Student: The target is a DUF4369 domain-containing protein from Chryseobacterium: MTKKIIGIFVVLLFYPLSAQQATALSYSGGQLSTGGTLFKVDSPSSKRGLSYDEIQGTPYLNKTFSKASFIISDKVNVETAPARYNAYSDNIEFKRGDEVLALLSDNPFTRVEFSDTNQILVKLNIDDDLKGYFFEIVKDKNSLYKKVIAKFNDFVPAANSYAMDRPANFNILNPTYYINTEKGFIKRPNNKREIIDQFPEKKAALNFFFKENKIRFDKEEDLKKLVIFLNQ

The starting nanobody is: QWQLVESGGGLVQAGGSLRLSCTASGFTVSTALTGWYRQTAGNEREWVAFISKKGELFYADSVKGRFTISRDNAKNTVYLQMNSLKPEDTAVYYCAAWSFEYGRSSWGQGTPVTVSS

Backbone model:
């Protein structure tokens, strides 16, 4: 018969925290994430976990914590805290005092708005390509979303004395873009035909738009211009 | 330890009503975002209604006007009054609580609701 020892109080508070007991981590129906656990990456090449300090590069587009509003169903700010997006873990990290924690996977927040940067993250769960946190770039009848992924590349020893070791690193990949339309999402558009096919009723206007605007599908500002045009 | 226990589920005819109860122990419901999810077989849980720490009420569009969430702090209990039930409301209903400040969540075991036509 299990007895839950005091751990609840120890995990969540305070003074003097230097000698806390590990039994604090037993919870019904949920998990508590701590800063130490959050900043480790399994490294098969090193046969251990690596701390973020041991890994070159960064999983953060913005490493600085910014004031964030946590929102249910696009409606009401129910919580506010300093937060940041981790593109490796695809999660929101937030501060509670001096601690850094991550949102639990079962949290009710579908939208996180960063007031200092005007960035907005939305949590999507539509299909395998559209699951997790996406930056909302345009919100209208037709909406533009951006996905950012940081990959971990494990350590690779040099093959010979003339080659260099490749240290473990985070690599922030080029963003991918998604356009939500009444007919469904256009995923990772890379040419104007994909857009025109989705909007056949706008074909003449889109042909003129593309002639007058040299849209690069790998440039956020160009995609933003396109999606704003689609909402006119 | 945070615990949530649901009750009040069962079988009901379409157009009927049920009242679900969720009683908390180990914490005070007014210190957490508390509410209800539901789940049908083979699908992810979907949120239904929540009540914030401040007492603000939130409803999924599919239940607005039919469902009412409330909280009785003296009984440490959250209620879901479900009226005008439809067969589409058939699911296992889970009570959930989430504390941003403590980084904790708790889920009940679920209470099945079946709405027959």
């Amino acid at each position: 018969m299990t007895k839950k020892i005091i751990g609840i109080f120890v995990v969540l508070l305070f003074y003097p925290l230097s000698a806390q007991q590990a039994t604090a981590l037993s919870y019904s129906g949920g998990q508590l994430s701590t800063g130490g656990t959050l900043f480790k990456v399994d490294s098969p090449s090193s046969k251990r976990g690596l701390s973020y300090d041991e890994i070159q590069g960064t999983p953060y587009l913005n490493k600085t914590f910014s004031k964030a509003s946590f929102i249910i169903s696009d409606k009401v700010n129910v919580e506010t805290a300093p937060a940041r997006y981790n593109a490796y873990s695809d999660n929101i990290e937030f501060k509670r005092g001096d601690e850094v924690l991550a949102l639990l996977s079962d949290n009710p927040f579908t939208r996180v708005e960063f007031s200092d940067t005007n960035q907005i993250l939305v949590k999507l769960n539509i299909d395998d390509d559209l699951k997790g946190y996406f930056f909302e770039i345009v919100k209208d009848k037709n909406s533009l979303y951006k996905k950012v992924i940081a990959k971990f590349n494990d350590f690779v020893p040099a093959a010979n004395s003339y080659a260099m070791d490749r240290p473990a690193n985070f690599n922030i990949l080029n963003p991918t873009y998604y356009i939500n339309t009444e007919k469904g999402f256009i995923k990772r558009p890379n040419n104007k035909r994909e857009i025109i096919d989705q909007f056949p009723e706008k074909k003449a206007a889109l042909n003129f738009f593309f002639k007058e605007n040299k849209i690069r599908f790998d440039k956020e500002e160009d995609l933003k211009k396109l999606v704003i045009f689609l909402n006119q | 330890q945070w615990q949530l226990v649901e009750s009040g589920g069962g079988l009901v005819q379409a157009g009927g009503s049920l009242r679900l109860s969720c009683t908390a122990s180990g914490f005070t419901v007014s210190t957490a975002l508390t509410g209800w999810y539901r789940q049908t077989a083979g699908n992810e849980r979907e949120w239904v209604a929540f009540i914030s720490k401040k007492g603000e009420l939130f409803y999924a569009d599919s239940v607005k006007g039919r469902f009412t969430i409330s909280r009785d702090n003296a009984k440490n209990t959250v209620y879901l009054q479900m009226n005008s039930l439809k067969p589409e409301d058939t699911a296992v209903y889970y009570c959930a609580a989430w504390s941003f400040e403590y980084g904790r969540s708790s889920w009940g075991q679920g209470t099945p609701v079946t709405v027959s036509s």

Tutor: All structures and outcomes here are computed predictions, with no experiment behind them.

Student: Numbering sequentially along each chain, what does mutating the binder's phenylalanine 50 to aspartate do?

Tutor: Phe50, in CDR2, rests against the target's Pro108. The design ranks far worse than the starting nanobody, which stays the incumbent. No reliable pose emerges, probably because a charge is a poor substitute for a ring against nonpolar proline.

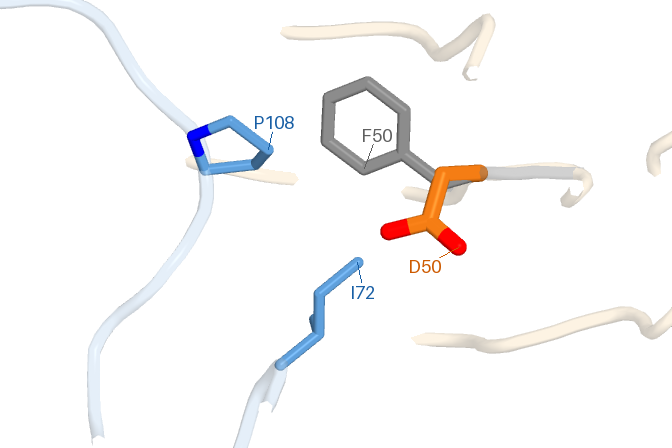
Phenylalanine 50 (gray) to aspartate (orange), laid onto the earlier pose, with target Ile72 and Pro108 in blue. Only one of the repeated predictions is pictured each time, with dashes for its possible hydrogen bonds; a bond that most other predictions lack is treated as absent in the text.

Student: And arginine 104 to tryptophan?

Tutor: Arg104, in CDR3, only grazes the target's Leu104. The ranking is essentially unchanged, so arginine stays. In a shifted pose, tryptophan reaches target Tyr27 and Leu32, but these added contacts bring no evident benefit.

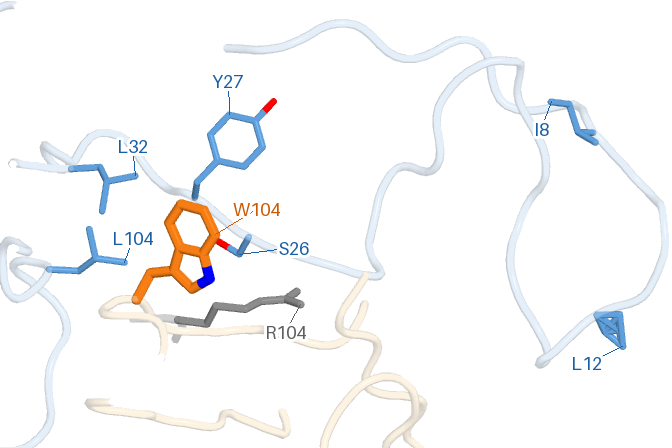
Arginine 104 to tryptophan, with target Tyr27, Leu32 and Leu104.

Student: What about phenylalanine 58 to serine with serine 105 to arginine?

Tutor: Phe58 in CDR2 covers the target's Val76 and Val78, while Ser105 in CDR3 hydrogen-bonds to its Asp106. This pair ranks far worse and cannot be placed with confidence. Lost hydrophobic contact or arginine's bulk could be responsible, but the two cannot be separated.

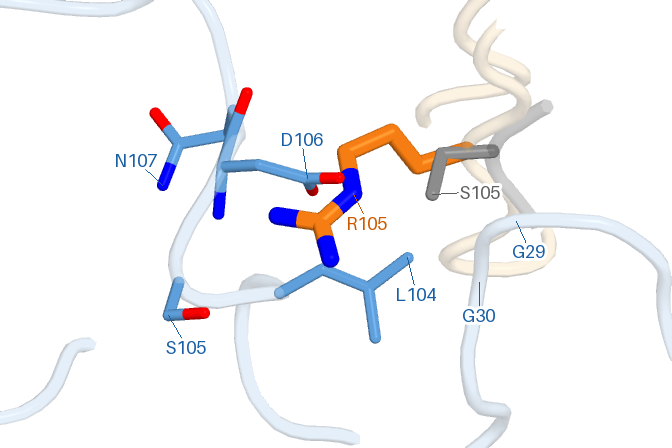
Serine 105 to arginine, laid onto the earlier pose, with target Leu104, Asp106 and Asn107.

Student: Tryptophan 98 to proline?

Tutor: Trp98 in CDR3 lies against a target loop, touching Leu103, Asn107, Pro108 and Phe109. Proline ranks far worse, with no dependable pose. It removes a broad aromatic surface and may also distort CDR3.

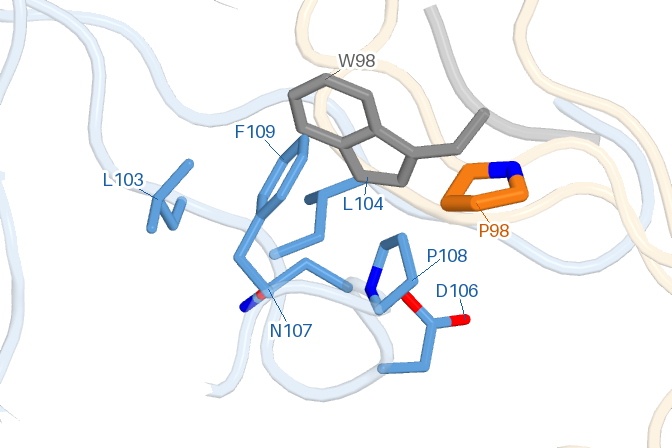
Tryptophan 98 to proline, laid onto the earlier pose, with target Leu103, Asn107, Pro108 and Phe109.

Student: How does lysine 53 to methionine fare?

Tutor: Lys53 in CDR2 forms a salt bridge with the target's Glu79. The design ranks worse, and its placement is uncertain. Methionine has similar reach but is neutral, which suggests the charge matters.

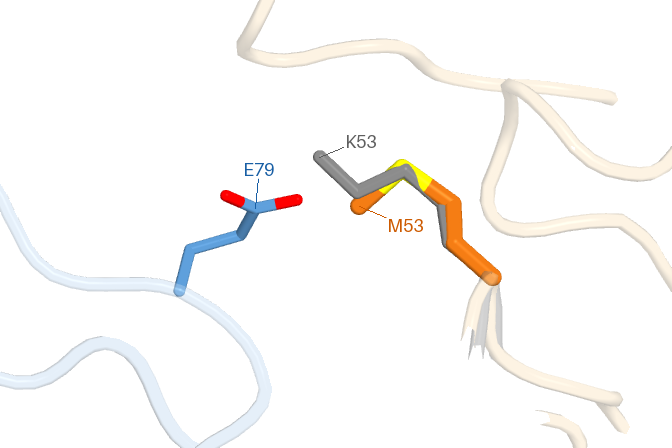
Lysine 53 to methionine, laid onto the earlier pose, with target Glu79.

Student: And tryptophan 98 to lysine?

Tutor: This again replaces the ring lying against the target loop around Pro108. It ranks far worse, without a trustworthy pose. A flexible, charged chain presumably cannot cover that largely nonpolar surface as tryptophan does.

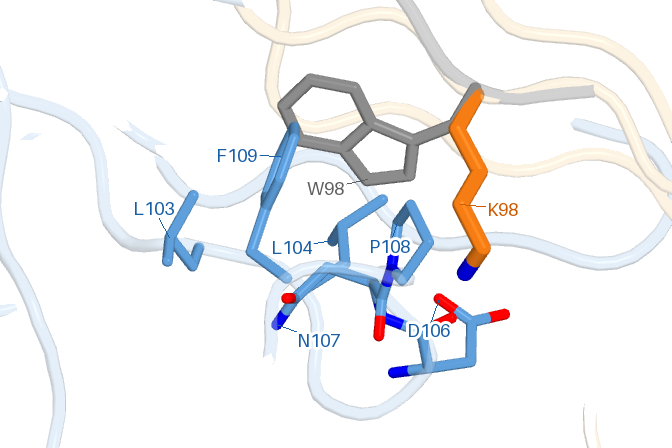
Tryptophan 98 to lysine, laid onto the earlier pose, with target Leu103, Pro108 and Phe109.

Student: What about phenylalanine 58 to alanine with phenylalanine 100 to leucine?

Tutor: Phe58 touches target Val76 and Val78, and Phe100 in CDR3 sits among target Phe70, Glu79, Ala81, Phe94, Leu103 and Phe109. Together the mutations rank better, giving a new incumbent. Ala58 retains Val76, and Leu100 retains Phe70, Glu79, Phe94 and Phe109. The pose shifts, bringing the binder's Leu33 onto Val78. Smaller nonpolar side chains may let the surfaces settle together, though neither mutation can be credited alone.

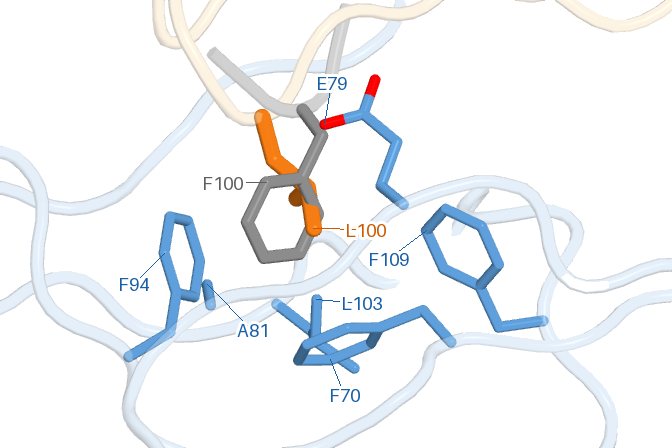
Phenylalanine 100 to leucine, with target Phe70, Glu79, Phe94 and Phe109.

Student: Serine 52 to threonine?

Tutor: Ser52 in CDR2 has no consistent contact with the target. Threonine ranks better and is carried forward. The pose moves, and it just brushes target Val76 and Val78. Its extra methyl might suit those valines, but such faint contact explains little.

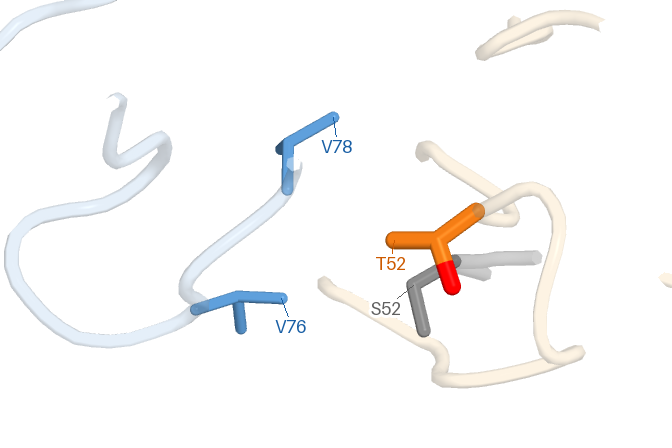
Serine 52 to threonine, with target Val76 and Val78.

Student: What happens with serine 105 to alanine?

Tutor: Ser105 hydrogen-bonds to the target's Asp106. This design ranks better and becomes the incumbent. Ala105 makes a backbone-to-backbone hydrogen bond with target Leu25. In the binder's framework, Tyr37 now bonds to the backbone of Asp106, and Glu44 trades a hydrogen bond to target Asn125 for a salt bridge with Lys131. Removing the hydroxyl may free the nanobody to adopt this new seating.

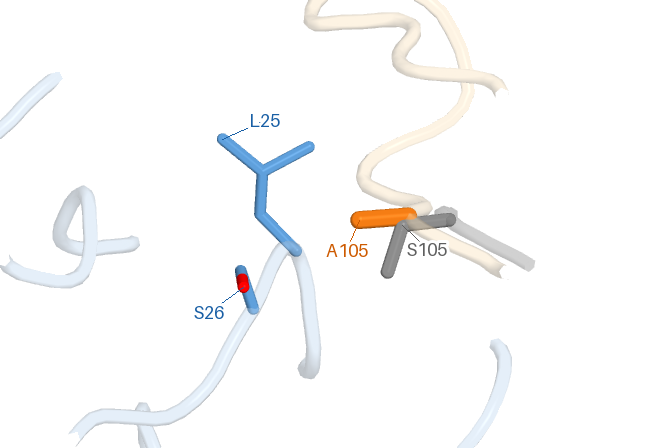
Serine 105 to alanine, the old binder laid onto the new pose, with target Leu25 and Ser26.

Student: And threonine 52 to serine with tyrosine 102 to methionine?

Tutor: Thr52 skims target Val76 and Val78, as Tyr102 in CDR3 does target Arg96. The result ranks far worse. Met102 makes a backbone hydrogen bond to Arg96, while the binder's Glu56 leaves Val76 as the pose shifts. Undoing the helpful threonine plausibly contributes, but methionine's share is unknown.

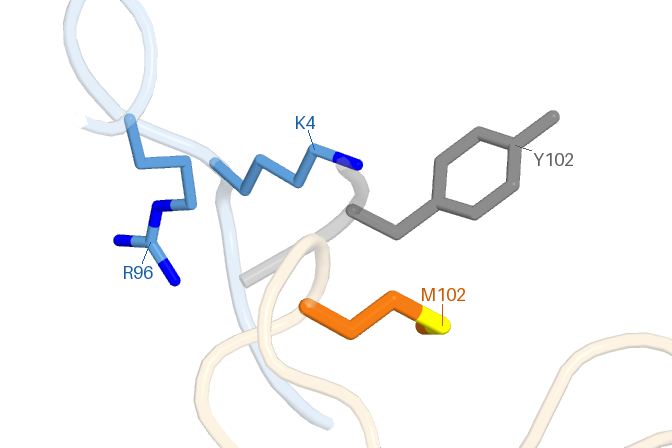
Tyrosine 102 to methionine, with target Lys4 and Arg96.

Student: Glycine 103 to methionine with alanine 105 to phenylalanine?

Tutor: Gly103 in CDR3 lightly touches target Arg96 and Leu101, and Ala105 has its backbone bond to target Leu25. Against the incumbent, this ranks far worse, and no convincing pose appears. Either larger side chain could crowd a stretch where the backbone approaches the target closely.

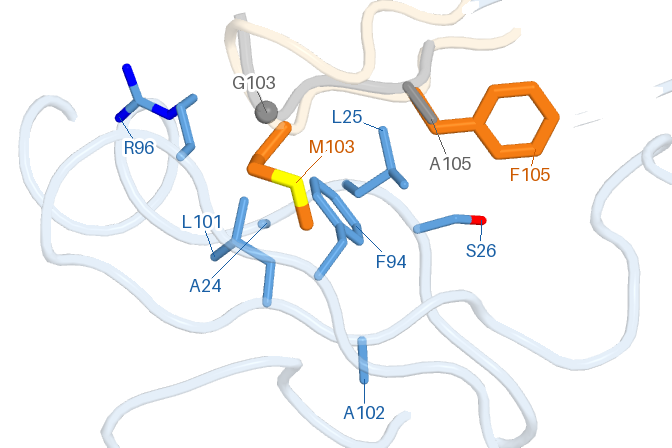
Glycine 103 to methionine and alanine 105 to phenylalanine, laid onto the earlier pose, with target Leu25, Arg96 and Leu101.

Student: How about glutamate 101 to tryptophan?

Tutor: Glu101 in CDR3 makes a backbone hydrogen bond to the target's Glu79, despite their neighbouring negative charges. Tryptophan ranks far worse. It lies against target Arg96 and makes a backbone bond there, but the binder shifts, losing its links from Leu33 to Phe109, Tyr37 to Asp106 and Glu44 to Lys131. Those losses likely outweigh any relief from repulsion.

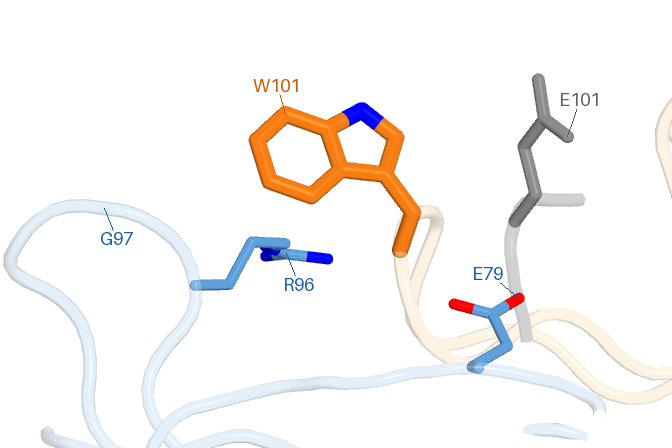
Glutamate 101 to tryptophan, with target Glu79, Arg96 and Gly97.

Student: Alanine 58 to asparagine?

Tutor: In the incumbent, Ala58 touches the target's Ile72. The mutation ranks far worse. Asn58 hydrogen-bonds to target Ser73, but the pose changes and the binder's framework Trp47 loses both Ile72 and Ser73. The polar bond seems a poor exchange for that packing.

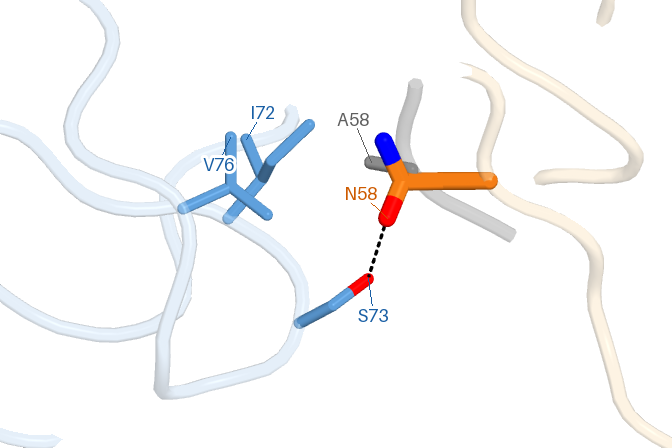
Alanine 58 to asparagine, with target Ile72, Ser73 and Val76.

Student: And leucine 33 to isoleucine with tryptophan 98 to leucine?

Tutor: Leu33 in CDR1 meets target Val78 and Phe109, while Trp98 now spans target Asp106, Asn107 and Pro108. The pair ranks worse. In a shifted pose, Ile33 keeps those partners and adds target Glu79, but Leu98 reaches only Pro108. Reduced loop coverage would fit the other mutations at 98, although isoleucine may contribute too.

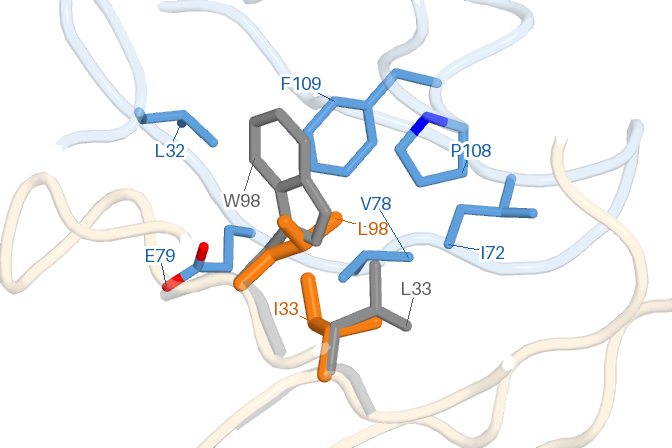
Leucine 33 to isoleucine and tryptophan 98 to leucine, the old binder laid onto the new pose, with target Val78, Glu79, Pro108 and Phe109.

Student: Which design is best overall?

Tutor: The incumbent carrying Thr52, Ala58, Leu100 and Ala105 ranks far better than the start, with moderate confidence in its predicted interface. Its sequence is: QWQLVESGGGLVQAGGSLRLSCTASGFTVSTALTGWYRQTAGNEREWVAFITKKGELAYADSVKGRFTISRDNAKNTVYLQMNSLKPEDTAVYYCAAWSLEYGRASWGQGTPVTVSS

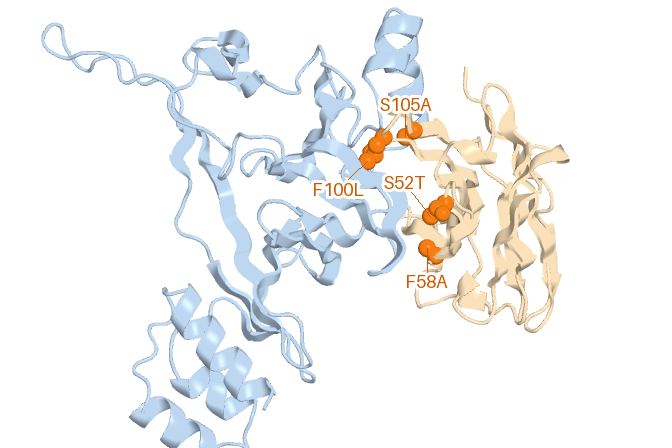
The final complex, target pale blue and binder pale orange, with side chains that differ from the start as orange spheres.

Student: So what does this target want from a binder?

Tutor: The predictions favor aromatic Phe50 and Trp98 against the target loop around Pro108, and a positive charge at binder position 53 facing Glu79. The binder's Leu33, Trp47 and Leu100 cover a hydrophobic surface that includes the target's Phe70, Ile72, Val78, Phe94 and Phe109, while framework Tyr37 and Glu44 add polar links.

Elsewhere on the binder, they favor threonine at 52, alanine at 105, keeping Glu101, and alanine at 58 in combination with leucine at 100. They disfavor replacing the rings at 50 and 98 with charges, as well as proline at 98, asparagine at 58, tryptophan at 101, and bulk at 103 and 105 together. A new local contact appears to be worth little if it displaces the existing ones.